Substitutions in a nanobody against the SpoIIIAH-like family protein of Calditerricola satsumensis

Target sequence: MREEMRARQHEELLDVLASAEASAEAVAEAKKKLDALEDAASAEMQLEELIKAEGYADAVVMQQNGRVNVVVKAAELKPDQVLAIIHLVSNHLNISGRDVTVSFKP

Starting nanobody, numbered sequentially like the target and not by an antibody scheme: QVQLQESGGGLVQAGGSLRLSCAASEHIDNIFSAGWFRQAPGKEREFVAAIGLADGDTYYADSVKGRFTISRDNAKRTQYLQMSSLKPEDTAVYYCAASRAYTLGDDDEFYDYWGQGTQVTVSS

In silico complex, binder last:
């Protein structure tokens, strides 16, 4: 889901960059959006690795609508584990912990 | 199916106070957040307040800040909404909500369990 939507958006922005008919302003805006998309994907991958390094078998981090959703592979999470994940994500992305949602799946 | 049940609604004069309570029909494992929403006649349901159960952190809609307080008694698994300085604009059906995720999100999609609502009516 995340990869499919981002792949479509990525291709659309590349099409603008390759267009002979696009204005200089449209090309600059497309490049800016493309860079942001790549930066978000890189940050999500870094966070997923940091979370897994804490002892989780798998983790998915998704940024959407100014919020961050984290799902970790675990049978359960304790409150201190939830808070540790929130702090790791909020510090890495320089956002409020209020904007981080944490859940788990076994 | 697990359901949440609100209580404590009713008729109150402007400037008055009410305390809403919410409990589950049976135990729900792994609840990390609780919330309150409300819906006035002819309007969409809107966020009121949320509390994260891991740390007790809270978030309030601007329209209720300073007047409403959300709280949770984890031992009783009961959440509360203390409403003070009530205004006629606070008249609505109030819904409690709970989530298996830790969230202070103000969108109803973040919440997994819902009550059927309790009417609060504030008269002038």
């Amino acid at each position: 889901m995340r990869e499919e939507m981002r792949a479509r958006q990525h291709e659309e922005l590349l099409d603008v960059l390759a267009s002979a008919e696009a204005s200089a302003e449209a090309v600059a805006e497309a490049k800016k959006k493309l860079d942001a998309l790549e930066d978000a994907a890189s940050a999500e991958m870094q966070l997923e690795e940091l979370i897994k390094a804490e002892g989780y078998a798998d983790a998915v981090v998704m940024q959407q609508n100014g919020r961050v959703n984290v799902v970790v592979k675990a049978a359960e999470l304790k409150p201190d584990q939830v808070l540790a994940i929130i702090h790791l994500v909020s510090n890495h992305l320089n956002i409020s912990g209020r904007d981080v949602t944490v859940s788990f799946k076994p | 199916q697990v359901q949440l049940q609100e209580s404590g609604g009713g008729l109150v004069q402007a400037g008055g106070s009410l305390r809403l309570s919410c409990a589950a029909s049976e135990h729900i494992d792994n609840i990390f957040s609780a919330g309150w929403f409300r819906q006035a006649p002819g309007k969409e349901r809107e966020f009121v307040a949320a509390i994260g159960l891991a740390d007790g952190d809270t978030y309030y809609a601007d329209s209720v800040k300073g007047r409403f307080t959300i709280s949770r008694d984890n031992a009783k698994r009961t959440q509360y909404l203390q409403m003070s300085s009530l205004k006629p604009e606070d008249t609505a059906v109030y819904y409690c909500a709970a989530s298996r995720a830790y969230t202070l999100g103000d969108d109803d999609e973040f919440y997994d369990y819902w009550g059927q609502g309790t009417q609060v009516t504030v008269s002038s």

All structures and effects described here were computed, and none was measured in an experiment.

Mutant 1. The thing to know about D106N, in the binder's CDR3, is that it left the predicted interaction with the target about where it was. Asp106 had formed a salt bridge with target Arg67, and Asn106 made a hydrogen bond to the same residue. Asparagine is nearly the same shape as aspartate but uncharged, so a neutral polar partner seemed to serve this arginine about as well. The starting design remained the running best.

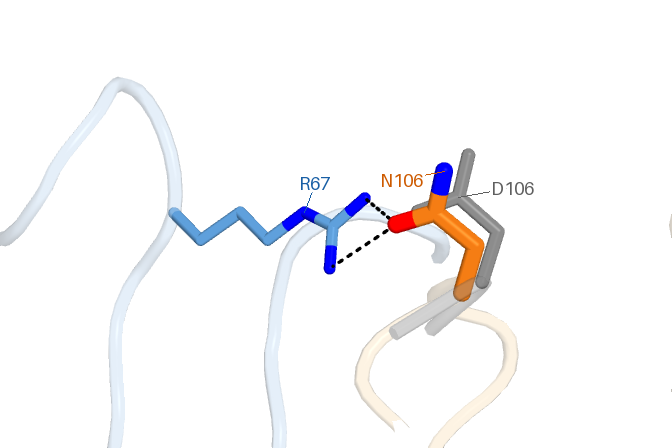
D106N beside target Arg67, with the old side chain in gray, the new one in orange and target residues in blue. These views use one predicted model apiece and draw its polar contacts as dashes; the text counts only contacts that most of the models share.

Mutant 2. With A101F, also in CDR3, predicted binding weakened. Ala101 had rested against Ser103, on a strand of the target, whereas the mutant could not be placed on the target with confidence. A likely reading was that the loop ran too close to the strand to admit a phenyl ring in place of a methyl group. Alanine was kept.

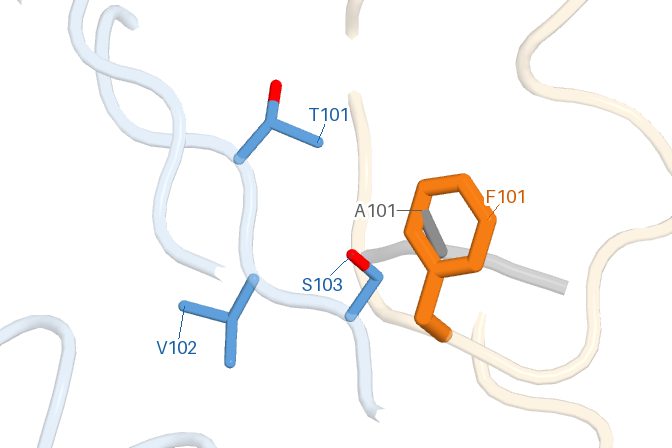
A101F with target Thr101, Val102 and Ser103.

Mutant 3. Y102M in the binder's CDR3 was expected to lower affinity for the target. Tyr102 had done two jobs: its side chain lay against Val82 and Ile86 on a target helix, and its backbone was hydrogen-bonded to that of target Val102. The methionine mutant gave no reliable bound arrangement. Methionine is hydrophobic but flexible, and perhaps could not stand in for a broad, rigid ring. Tyrosine stayed.

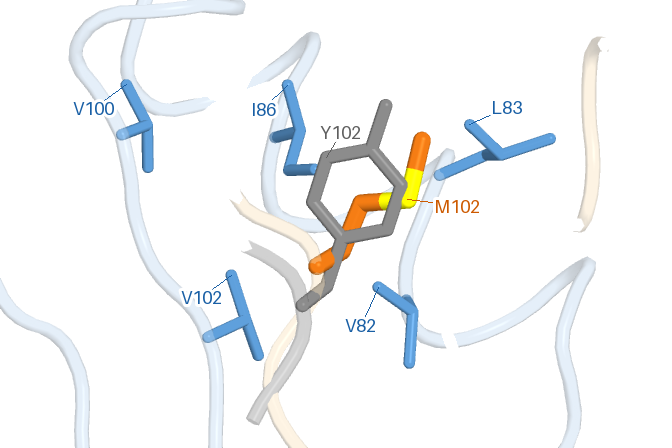
Y102M with target Val82, Leu83, Ile86, Val100 and Val102.

Mutant 4. Predicted binding after Y59F, in CDR2, was essentially unchanged. Tyr59 and Phe59 both leaned on Arg98, in a loop of the target. The two side chains differ only by a hydroxyl, which therefore appeared to add little here. The substitution was not carried forward.

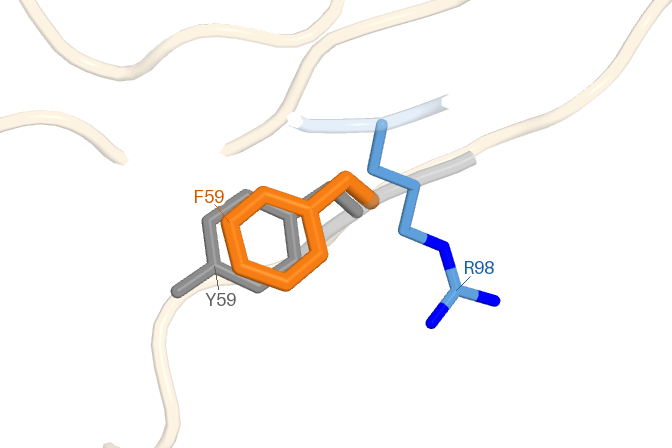
Y59F beside target Arg98.

Mutant 5. N30S, in CDR1, left the modelled interaction with the target much as it was. Asn30 had touched target Phe104, and the shorter Ser30 did too. This contact apparently did not need the amide, since either small polar residue could sit beside the ring. The running best kept asparagine.

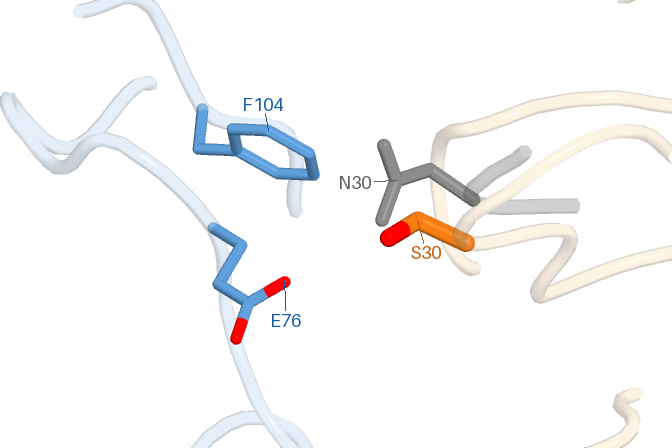
N30S with target Glu76 and Phe104.

Mutant 6. With F32W, in CDR1, predicted binding held steady. Phe32 had been in contact with target Leu77 and Val82, and the larger indole of Trp32 reached Lys78 and Pro79 as well. There was evidently room for the extra bulk, but covering more of this loop and the start of the helix brought no clear benefit. Tryptophan was not adopted.

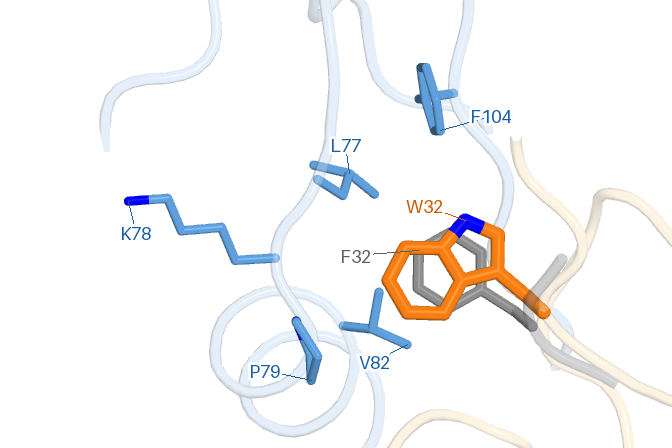
F32W with target Leu77, Lys78, Pro79, Val82 and Phe104.

Mutant 7. D55N in the binder's CDR2 was expected to raise affinity for the target. Asp55 had sat against Leu83 on the target helix, and Asn55 kept that contact, so no new interaction accounted for the gain. A plausible reason was that a carboxylate is costly to strip of water beside a hydrocarbon side chain, while a neutral amide of similar size costs less. This mutant became the running best.

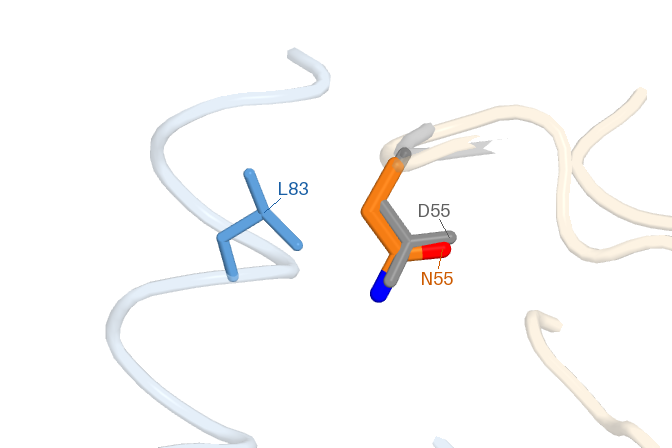
D55N beside target Leu83.

Mutant 8. Predicted binding after Y59F, now made on the design carrying Asn55, was again about the same. The phenylalanine ring met target Arg98 just as the tyrosine ring had. The hydroxyl thus looked dispensable in both backgrounds, though nothing was gained by removing it. The running best was unchanged.

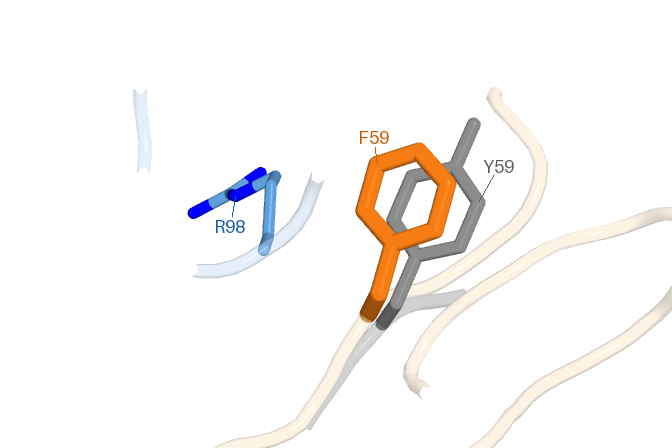
Y59F, in the design carrying Asn55, beside target Arg98.

Mutant 9. The thing to know about Y102P is that it greatly weakened the predicted interaction. Tyr102 had supplied the packing on target Val82 and Ile86 and the backbone hydrogen bond to target Val102; with proline, no dependable complex emerged. Proline lacks a backbone NH, restricts the shape of a loop and has little reach, so it may have undermined both jobs at once. It was discarded.

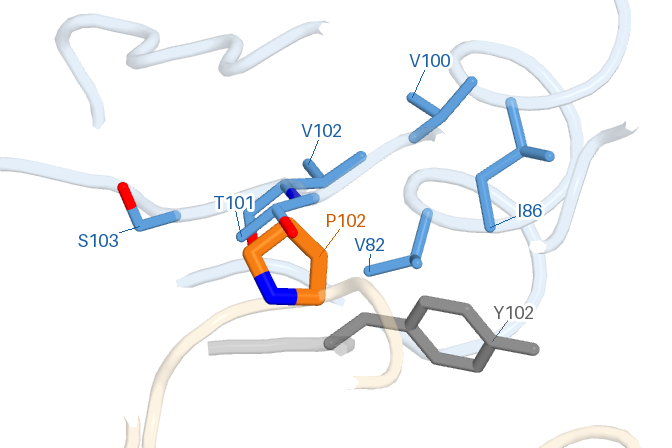
Y102P laid onto the earlier design's pose, with target Val82, Ile86, Val100, Thr101, Val102 and Ser103.

Mutant 10. With Y102R, predicted binding fell sharply. Once more the mutant had no convincing position on the target. Arginine, unlike proline, has an ordinary backbone, which pointed to its side chain as the problem. A positive charge would be poorly accommodated among the nonpolar groups of target Val82 and Ile86, where the tyrosine ring had been. Tyr102 was retained.

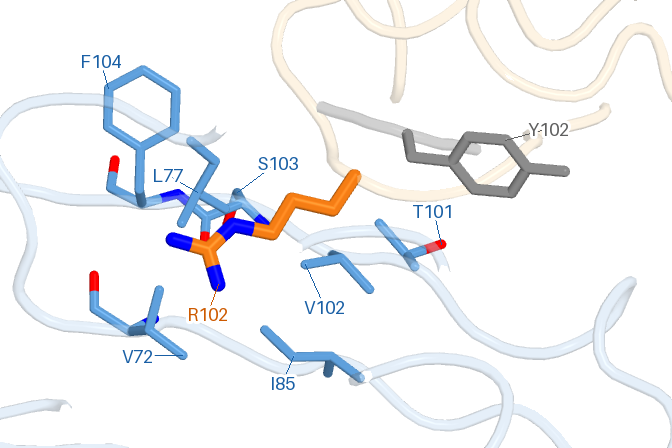
Y102R laid onto the earlier design's pose, with target Val72, Leu77, Ile85, Thr101, Val102, Ser103 and Phe104.

Mutant 11. Y102H in the binder was expected to lower affinity, though less severely than proline or arginine. His102 preserved both the packing on target Val82 and Ile86 and the backbone hydrogen bond to target Val102. A flat ring thus seemed enough to hold the arrangement, but the smaller, more polar imidazole probably made a poorer partner for the hydrophobic surface. The running best kept tyrosine.

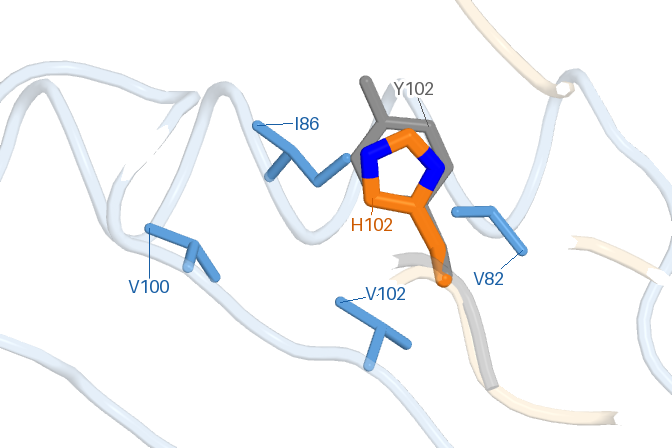
Y102H with target Val82, Ile86, Val100 and Val102.

Mutant 12. Predicted binding after F32L in CDR1 and F110Y in CDR3, made together, was improved. In the running best, Phe32 had lain against target Leu77, Lys78, Pro79 and Val82, whereas Leu32 only brushed Leu77, Val82, Val102 and Phe104. Phe110 had scarcely reached target Arg67 and Thr101, whereas Tyr110 hydrogen-bonded to Asn69 and settled against Thr101. The smaller leucine may have let CDR1 seat more comfortably, or the new hydroxyl may have helped on the target's strands, but this mutant could not separate the two. Both substitutions entered the running best.

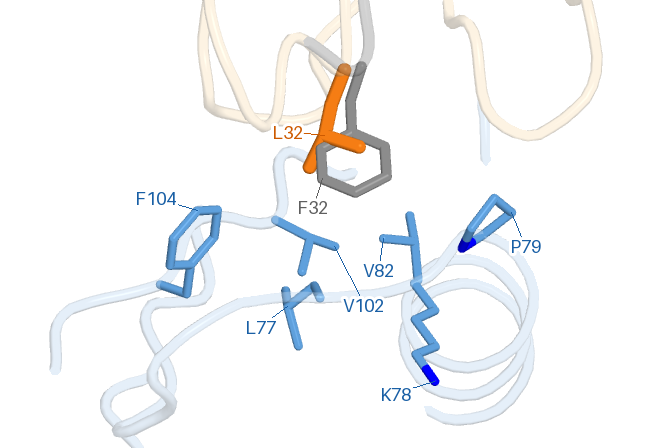
F32L with target Leu77, Lys78, Pro79, Val82, Val102 and Phe104.

Mutant 13. L104I, in CDR3, greatly weakened the modelled interaction with the target. Ile104 still lay against target Arg98, as Leu104 had, but binder Tyr110 lost its contact with target Thr101. Isoleucine branches closer to the backbone than leucine and may have shifted the loop, with effects several residues away. The contacts alone did not explain so large a loss. Leucine stayed.

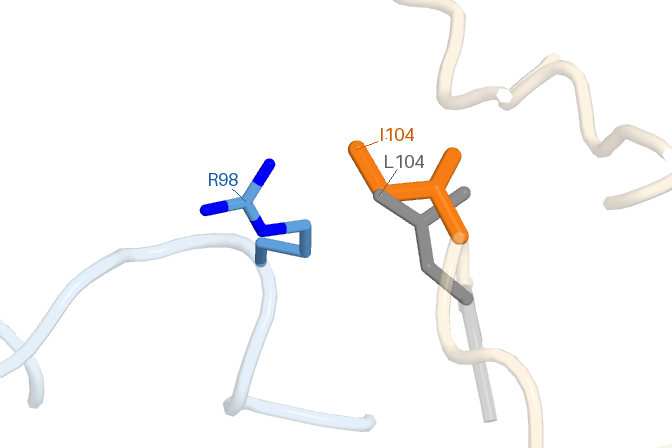
L104I beside target Arg98.

Mutant 14. With Y59S, predicted binding improved. The ring of Tyr59 had rested on target Arg98, which the small Ser59 hardly reached, but neighboring binder Thr58 gained a hydrogen bond from its backbone to that arginine. Removing the ring may have made room for Arg98 to approach the CDR2 backbone. This would also fit the lack of change with phenylalanine, which kept the ring. The mutant became the running best.

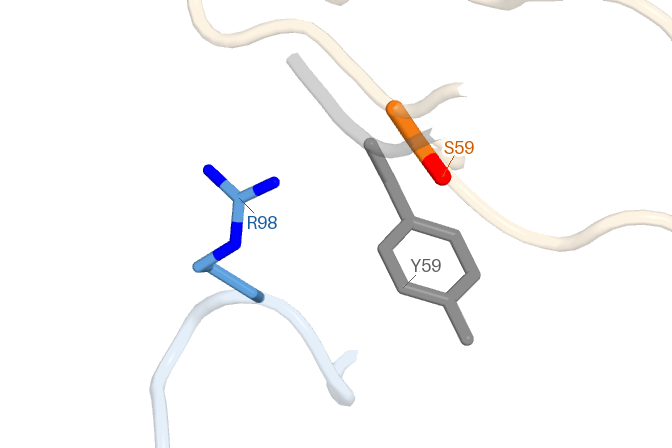
Y59S beside target Arg98.

Mutant 15. Y110E in the binder was expected to leave affinity for the target roughly intact. In the running best, Tyr110 was packed against target Asn69 and Thr101, without the hydrogen bond seen earlier, and Glu110 only grazed them. Exchanging the ring for a charged group at no clear cost suggested that little depended on this packing. Tyrosine was kept.

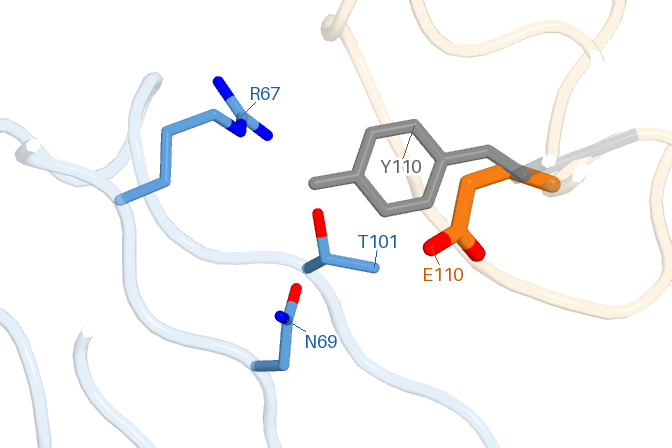
Y110E with target Arg67, Asn69 and Thr101.

Mutant 16. Predicted binding after D57E, in CDR2, showed no real change. Asp57 had formed a salt bridge with target Arg98, and Glu57 preserved it. The long, flexible arginine could presumably adjust to a carboxylate set one methylene farther out. Aspartate remained in the running best.

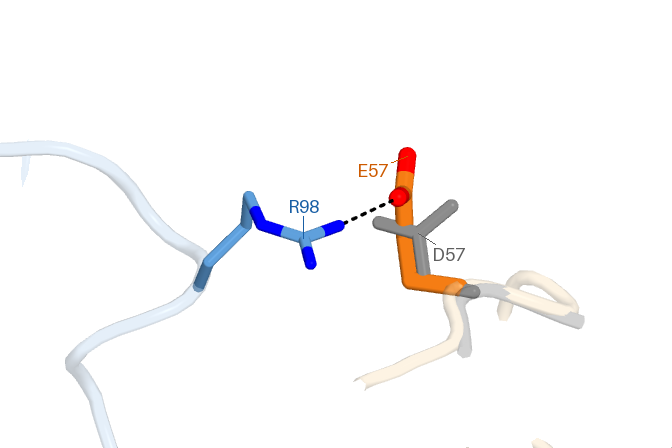
D57E beside target Arg98.

Mutant 17. The thing to know about Y110F is that it left the predicted interaction about the same. Phe110 contacted target Asn69 and Thr101 as Tyr110 had, so the hydroxyl appeared unnecessary. Because this undid one half of mutant 12, it pointed to F32L as the likelier source of that gain, although Ser59 had been added in the meantime. The reversion was not carried forward.

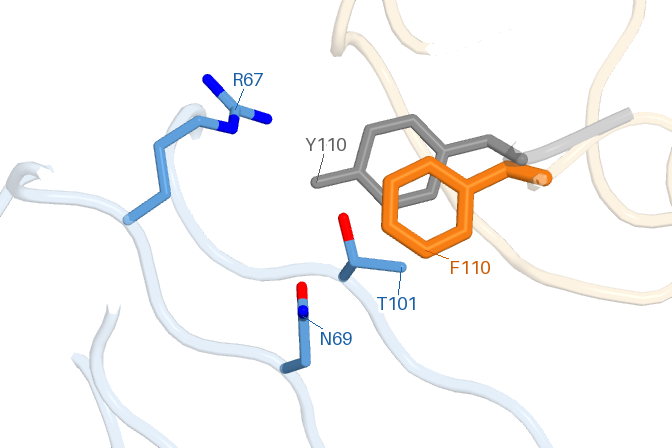
Y110F with target Arg67, Asn69 and Thr101.

The best design overall was mutant 14, carrying F32L, D55N, Y59S and F110Y. It was predicted to bind far better than the starting nanobody, and its modelled interface was of moderate confidence.

Final sequence: QVQLQESGGGLVQAGGSLRLSCAASEHIDNILSAGWFRQAPGKEREFVAAIGLANGDTSYADSVKGRFTISRDNAKRTQYLQMSSLKPEDTAVYYCAASRAYTLGDDDEYYDYWGQGTQVTVSS

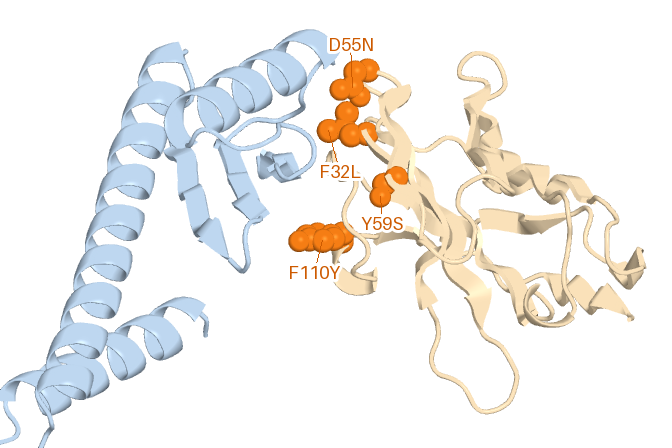
The whole final complex, with the target in pale blue, the binder in pale orange and the side chains that differ from the start as orange spheres.

The predictions favored a binder anchored by CDR3 along the target strand running from Val100 to Phe104. Binder position 102 did best with tyrosine, a large ring against target Val82 and Ile86, while its backbone bonded to target Val102. Methionine and histidine fell short there, and proline and arginine fell far short. Beside it, the models preferred a small alanine to phenylalanine at binder position 101, and strongly preferred leucine to isoleucine at 104. Binder Thr103 hydrogen-bonded to target Thr101 but was never varied.

Near the target helix, the predictions favored neutral asparagine over aspartate at binder position 55, facing Leu83. They probably also favored leucine at 32, which in the final model met target Val82 and Phe104. Around target Arg98, they favored a small serine at binder position 59, with the backbone of Thr58 making a hydrogen bond and either acidic residue at 57 making a salt bridge. Binder positions 30, 106 and 110 tolerated the substitutions tried. What the predictions argued against was added bulk at position 101, branching near the backbone at 104, charge against the helix's hydrophobic side chains, and giving up the tyrosine at 102.